# Mutating a minibinder against a mycobacterial oxidoreductase

The target was an SDR family NAD(P)-dependent oxidoreductase from Mycobacteriaceae.

Target sequence: MTRLMKHSIVAVVLDAGTDAGLATAHSLLAEGHRVVVTARQAGPLVRITHGYPADRIYALAADTHDRGQFDQVLALTRARFGRVDMIVDPELYRSVLPASA

Starting binder sequence: GRVRYDEERDSYVIEVRDENGVHRYELPAEMLLSVAPSGVRVVRVEAENFSERFAGFRLTARPADSDDPADDQVVRVIQRKRLVN

Every structure and every change in binding described here was computed, not measured.

## The binder's strand 6 and nearby loops

Given serine 38 to glutamate and glutamine 73 to phenylalanine in the binder, predicted binding was diminished relative to the start, which remained the running best. The binder's Ser38, in a loop, had only grazed target Gly43. Its Gln73, on strand 6, had lain against target Val46, Thr49 and His50 and hydrogen-bonded to Thr49. The mutant could not be placed reliably, perhaps because a phenyl ring cannot make that bond.

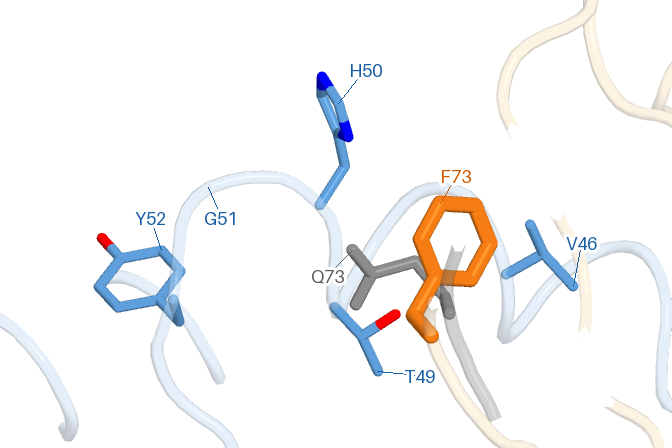
Glutamine 73 to phenylalanine, with the old side chain in gray, the new one in orange, and target residues including Val46, Thr49 and His50 in blue. Throughout, dashed lines are the polar contacts of just the one model drawn; the description keeps to bonds found in a majority of the models.

If tested, phenylalanine 50 to proline would be expected to come out behind the running best. The binder's Phe50 had reached from a loop to target Leu76, and without it no dependable binding arrangement emerged. Proline offers less nonpolar surface and constrains the backbone, and either could explain the loss.

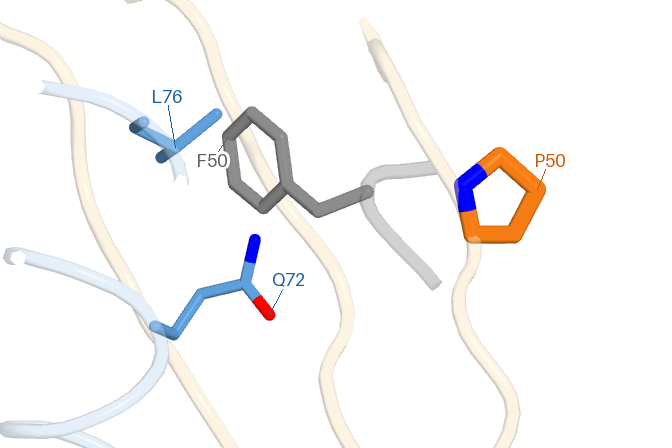
Phenylalanine 50 to proline, overlaid on the earlier pose beside target Gln72 and Leu76.

In the mutant with serine 34 to phenylalanine and glutamine 73 to arginine, predicted recognition of the target was poorer. The binder's Ser34, on helix 1, had rested against target Pro44, and the new position of the binder was uncertain. A ring may have crowded that spot, or arginine may have been too long to reproduce glutamine's bond to target Thr49.

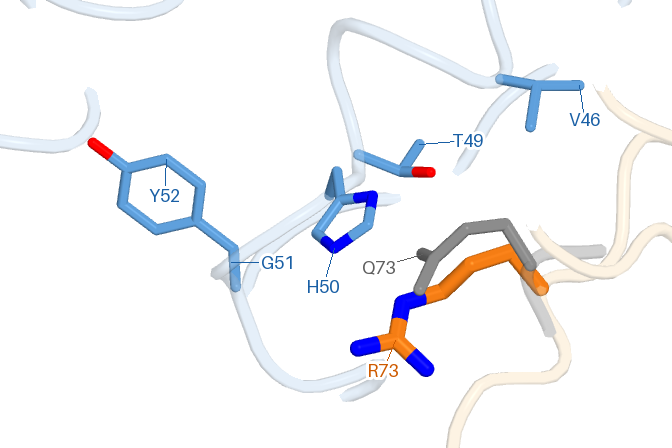
Glutamine 73 to arginine, near target Val46, Thr49 and His50.

The computed effect of serine 34 to arginine with valine 77 to proline was detrimental. The original residues had touched target Pro44 and Ala61, respectively, and the mutant gave no trustworthy complex. The binder's Val77 lay between two residues whose backbones hydrogen-bonded to a target strand, so proline may have distorted that pairing. Added bulk at binder position 34 could also have contributed.

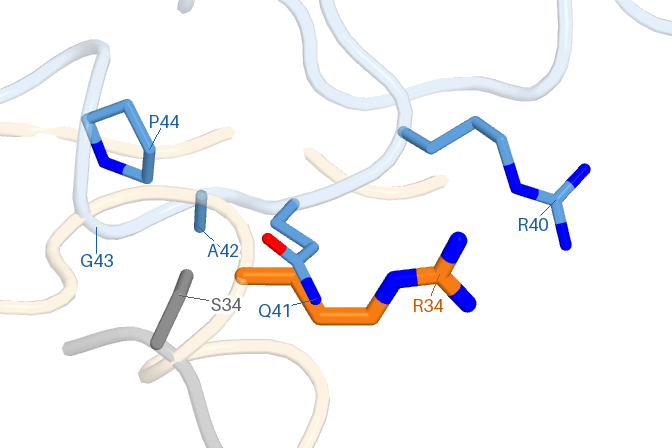
Serine 34 to arginine, overlaid on the earlier pose beside target Arg40 through Pro44.

Under glutamine 73 to leucine and valine 75 to isoleucine, modelled affinity moved downward. The binder's Val75 had nestled among target Ala42, Leu45, Val46 and Ala59, where even one more carbon might not fit. Leucine, meanwhile, lacks the amide that had bonded to target Thr49. The new contacts could not be established, and neither mutation could be blamed alone.

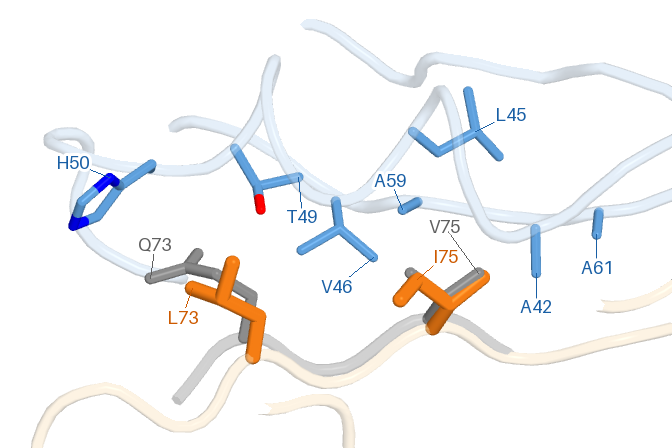
Valine 75 to isoleucine and glutamine 73 to leucine, with target Ala42, Leu45, Val46, Thr49 and His50.

Given proline 63 to asparagine and aspartate 71 to asparagine, expected binding was essentially unaltered, and neither was kept. Binder position 63, on strand 5, made no lasting contact in either form. The binder's loop residue Asp71 had hydrogen-bonded to target His50, whereas asparagine only leaned against it, suggesting that the bond contributed little.

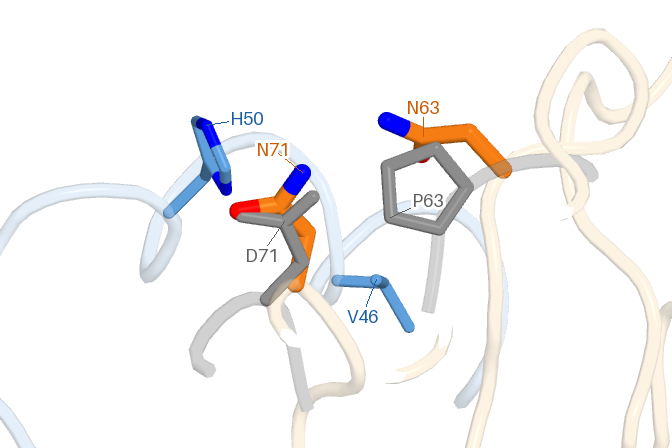
Aspartate 71 to asparagine and proline 63 to asparagine, with target Val46 and His50.

A mutant combining valine 75 to isoleucine and valine 77 to phenylalanine was predicted to fall behind the running best. These strand 6 valines had met the target's patch around Leu45 and its Ala61, respectively. With both enlarged, the binder found no convincing placement. Although the chemistry stayed nonpolar, the extra volume may have held the paired strands apart.

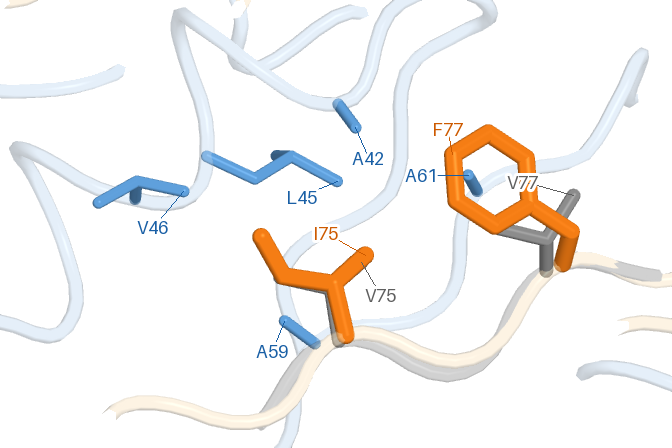
Valine 75 to isoleucine and valine 77 to phenylalanine, near target Leu45, Val46, Ala59 and Ala61.

## The target surface from Ala42 to His50

In the mutant with serine 38 to glutamate and valine 40 to phenylalanine, predicted recognition was better, and both mutations entered the running best. On the binder's strand 4, Val40 had reached only target Val46, while Phe40 spanned Val46 and His50. Binder Gln73 gained a hydrogen bond to the backbone of target His50, and binder Asp71 stopped packing against that histidine. The new Glu38 had no steady partner, making the ring the likelier contributor, although no mutant isolated the gain.

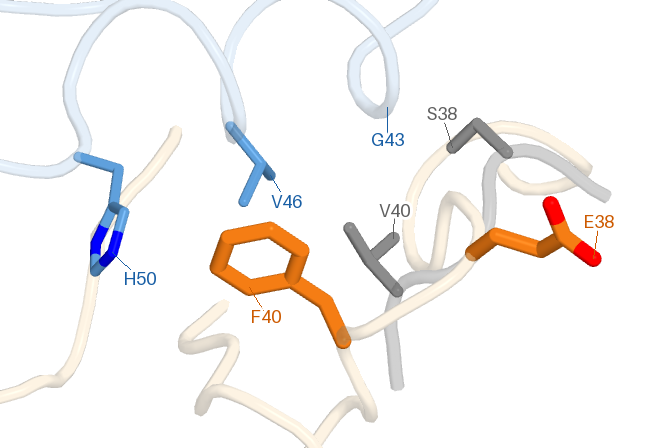
Valine 40 to phenylalanine and serine 38 to glutamate, with target Gly43, Val46 and His50.

The modelled effect of phenylalanine 40 to leucine with leucine 59 to phenylalanine was strongly detrimental. The binder gave up the ring covering target Val46 and His50 and acquired one on strand 5, where its Leu59 had merely brushed target Ala42. No reliable complex resulted. Shorter reach at the first site and crowding at the second were both plausible causes.

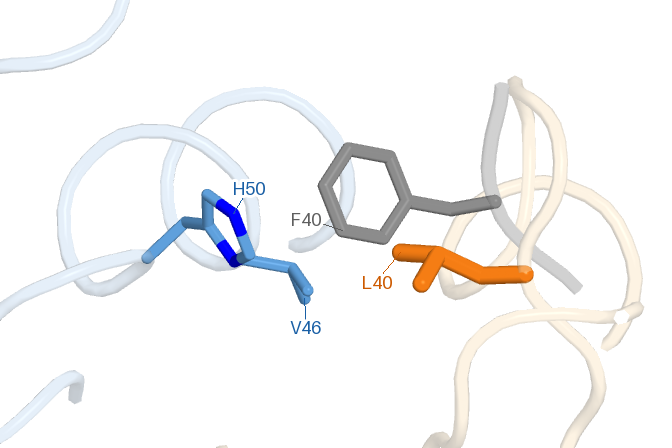
Phenylalanine 40 to leucine, beside target Val46 and His50.

Under methionine 31 to tryptophan and phenylalanine 40 to isoleucine, predicted affinity fell. On helix 1, the binder's Met31 had shared a backbone hydrogen bond with target Ala42, but tryptophan held no steady contact. Binder Ile40 still touched target Val46 yet missed His50, and binder Gln73 lost its bond to that histidine's backbone. Isoleucine thus behaved much like the original valine, suggesting that nonpolar character alone could not replace the ring's reach.

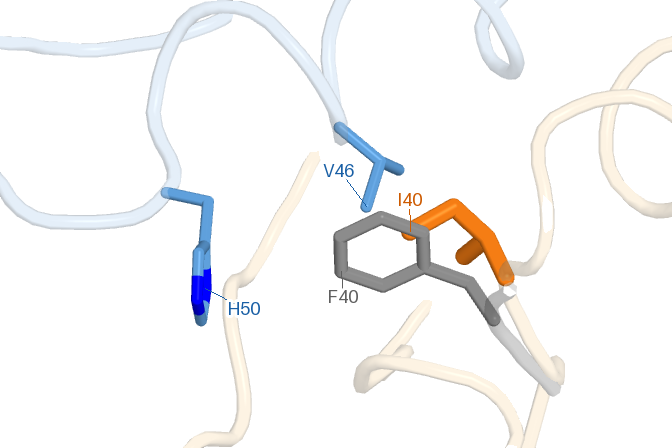
Phenylalanine 40 to isoleucine, beside target Val46 and His50.

Given alanine 61 to methionine and aspartate 71 to serine, computed binding was about the same, so the running best stood. On strand 5, the binder's Met61 kept alanine's contact with target Val46 and added Ala42. Its Ser71 gave up aspartate's faint touch on target His50. Either both changes mattered little or they offset each other.

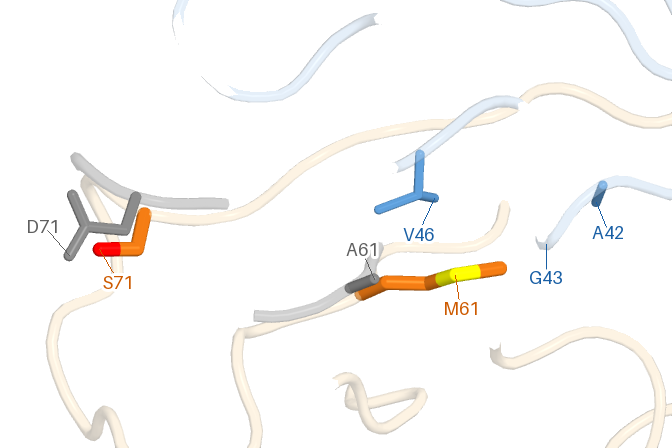
Alanine 61 to methionine and aspartate 71 to serine, with target Ala42, Gly43 and Val46.

If tested together, phenylalanine 50 to leucine and valine 75 to methionine would be expected to come out far behind the running best. The binder's Phe50 had lain against target Gln72 and Leu76, and its Val75 against target Ala42, Leu45 and Ala59. Where the mutant would sit was unclear. Leucine may have covered too little of one patch while methionine overfilled the other.

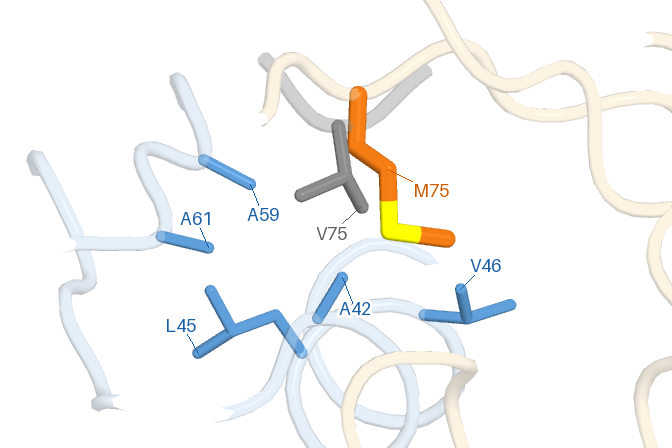
Valine 75 to methionine, overlaid on the earlier pose among target Ala42, Leu45, Val46 and Ala59.

In the phenylalanine 40 to lysine mutant, predicted recognition was much poorer. The packing against target Val46 and His50 gave way to a complex too uncertain to interpret. As a single mutation, this showed that binder position 40 itself mattered. A flexible, charged chain probably made a poor substitute for a flat ring, since burying a charge against valine is costly.

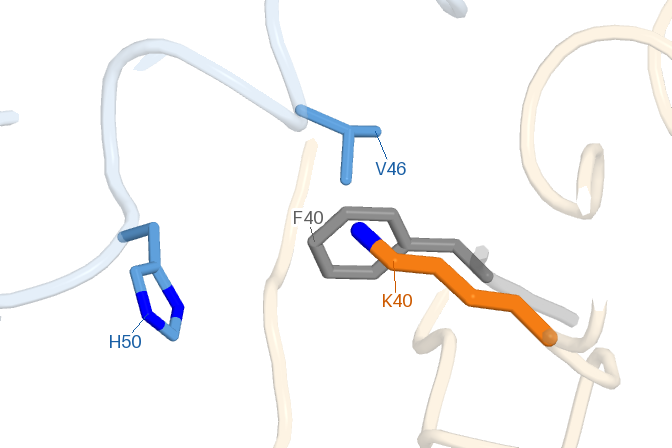
Phenylalanine 40 to lysine, beside target Val46 and His50.

The predicted effect of methionine 31 to glutamate with glutamine 73 to phenylalanine was severely detrimental. The binder's Met31 had bonded through its backbone to target Ala42, and its Gln73 to target Thr49 and the backbone of His50. The mutant had no well-defined placement. Losing the amide would fit the other replacements of Gln73, though the new charge on helix 1 may have shared the blame.

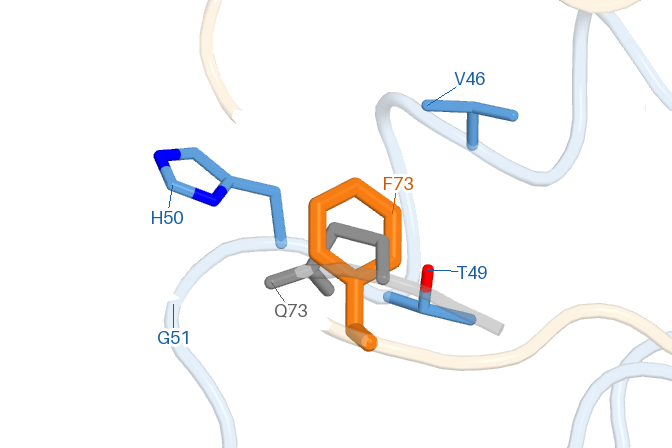
Glutamine 73 to phenylalanine, near target Val46, Thr49 and His50.

Under valine 75 to phenylalanine alone, modelled affinity dropped sharply. Valine had fitted against target Ala42, Leu45 and Ala59, where a helix meets a strand, and the ring left no credible docked arrangement. Together with the isoleucine and methionine mutants, this suggested a space with little room beyond valine.

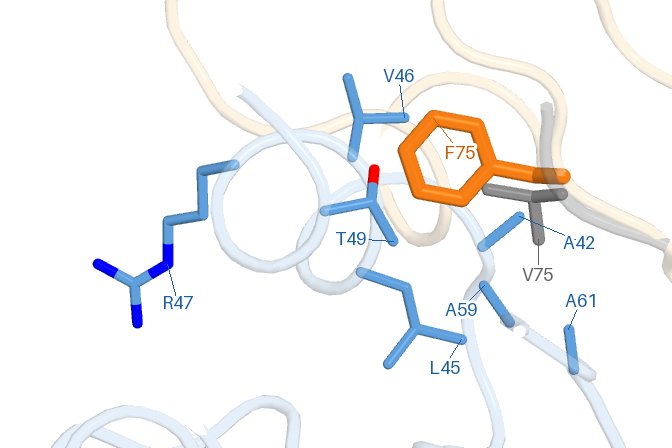
Valine 75 to phenylalanine, overlaid on the earlier pose among target Ala42, Leu45, Val46 and Ala59.

## Binder strands behind the contact surface

Given valine 45 to leucine, expected binding improved, and the mutant became the running best. Neither side chain at this strand 4 position touched the target steadily. Elsewhere, binder Met31 gained packing against target Ala42, while binder Ser34 met target Gln41 and hydrogen-bonded to the backbone of Ala42. Packing was lost between binder Phe50 and target Gln72, and between binder Gln73 and target Thr49. Leucine may have acted indirectly, by adjusting how the binder presented helix 1.

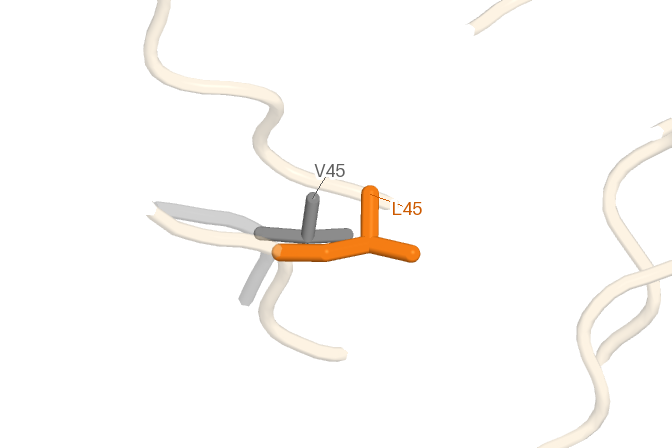
Valine 45 to leucine in the binder, with no target residue near enough to draw.

Tyrosine 25 to isoleucine was predicted to come out ahead of the running best and was carried forward. This position on the binder's strand 3 had no lasting target contact before or after, and the only change elsewhere was lost packing between binder Val75 and target Ala61. The contacts did not explain the gain.

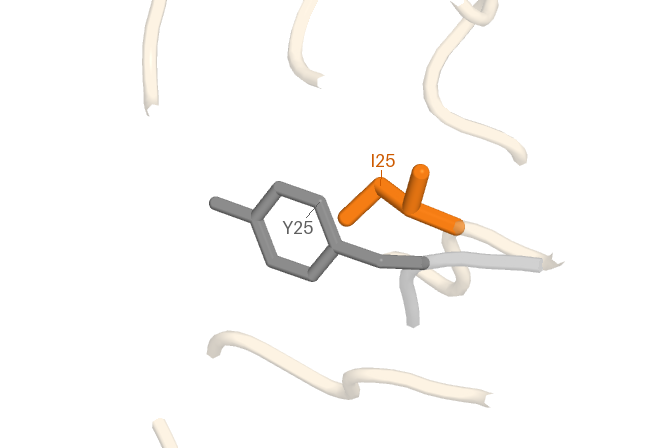
Tyrosine 25 to isoleucine in the binder, with no target residue close enough to appear.

## The target's Arg47 helix and Tyr58 strand

In the mutant with glutamate 38 to tyrosine and arginine 76 to isoleucine, predicted recognition was better, and both were kept. By then the binder's Glu38 lay against target Gly43, Val46 and Arg47, whereas tyrosine covered Gly43, Pro44 and Arg47. Binder Ile76 retained arginine's packing on target Tyr58 and Leu60 and its backbone bonds to Ala59 and Ala61, while binder Val35 lost touch with target Ala42. A flat ring may suit the shallow glycine and proline surface, and isoleucine favors strands and nonpolar neighbors, but the two contributions were not separated.

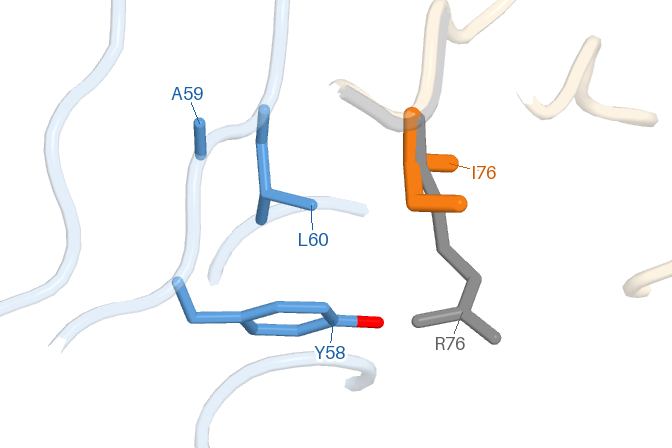
Arginine 76 to isoleucine, beside target Tyr58, Ala59 and Leu60.

## The whole interface

That mutant was the best overall, predicted to bind far better than the start. It differed from the starting binder at Ile25, Tyr38, Phe40, Leu45 and Ile76.

Final binder sequence: GRVRYDEERDSYVIEVRDENGVHRIELPAEMLLSVAPYGFRVVRLEAENFSERFAGFRLTARPADSDDPADDQVVIVIQRKRLVN

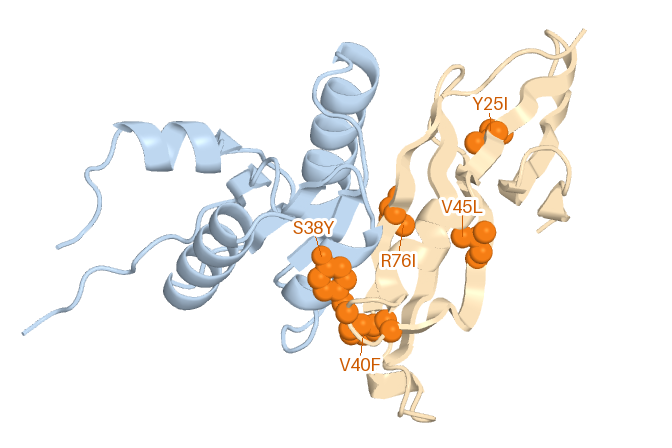
The final complex, with the target in pale blue, the binder in pale orange, and side chains that differ from the start as orange spheres.

The predictions favored a binder whose strand 6 paired with target Ala59 and Ala61 through the backbone of positions 76 and 78. Along that strand they favored small valines at 75 and 77, nonpolar isoleucine at 76, and glutamine at 73 to hydrogen-bond with target Thr49 and His50. Around it they favored aromatic rings: binder Phe40 over target Val46 and His50, binder Phe50 against target Gln72 and Leu76, and possibly binder Tyr38 over target Gly43 and Pro44. Away from the contact surface, the binder's Leu45 and Ile25 each improved predicted binding.

Other binder contacts persisted but were never varied, including Phe54 and Ile78 against the target helix bearing Gln72, and Arg80 in a salt bridge with target Asp66. Binder positions 61, 63 and 71 appeared tolerant of the substitutions tried.

The predictions most clearly disfavored lysine at binder position 40, proline at 50 and phenylalanine at 75. On the weaker evidence of paired mutations, they also argued against aliphatic residues at 40, other enlargements at 75, bulk at 34, proline or a ring at 77, and replacing the binder's Met31 or Gln73.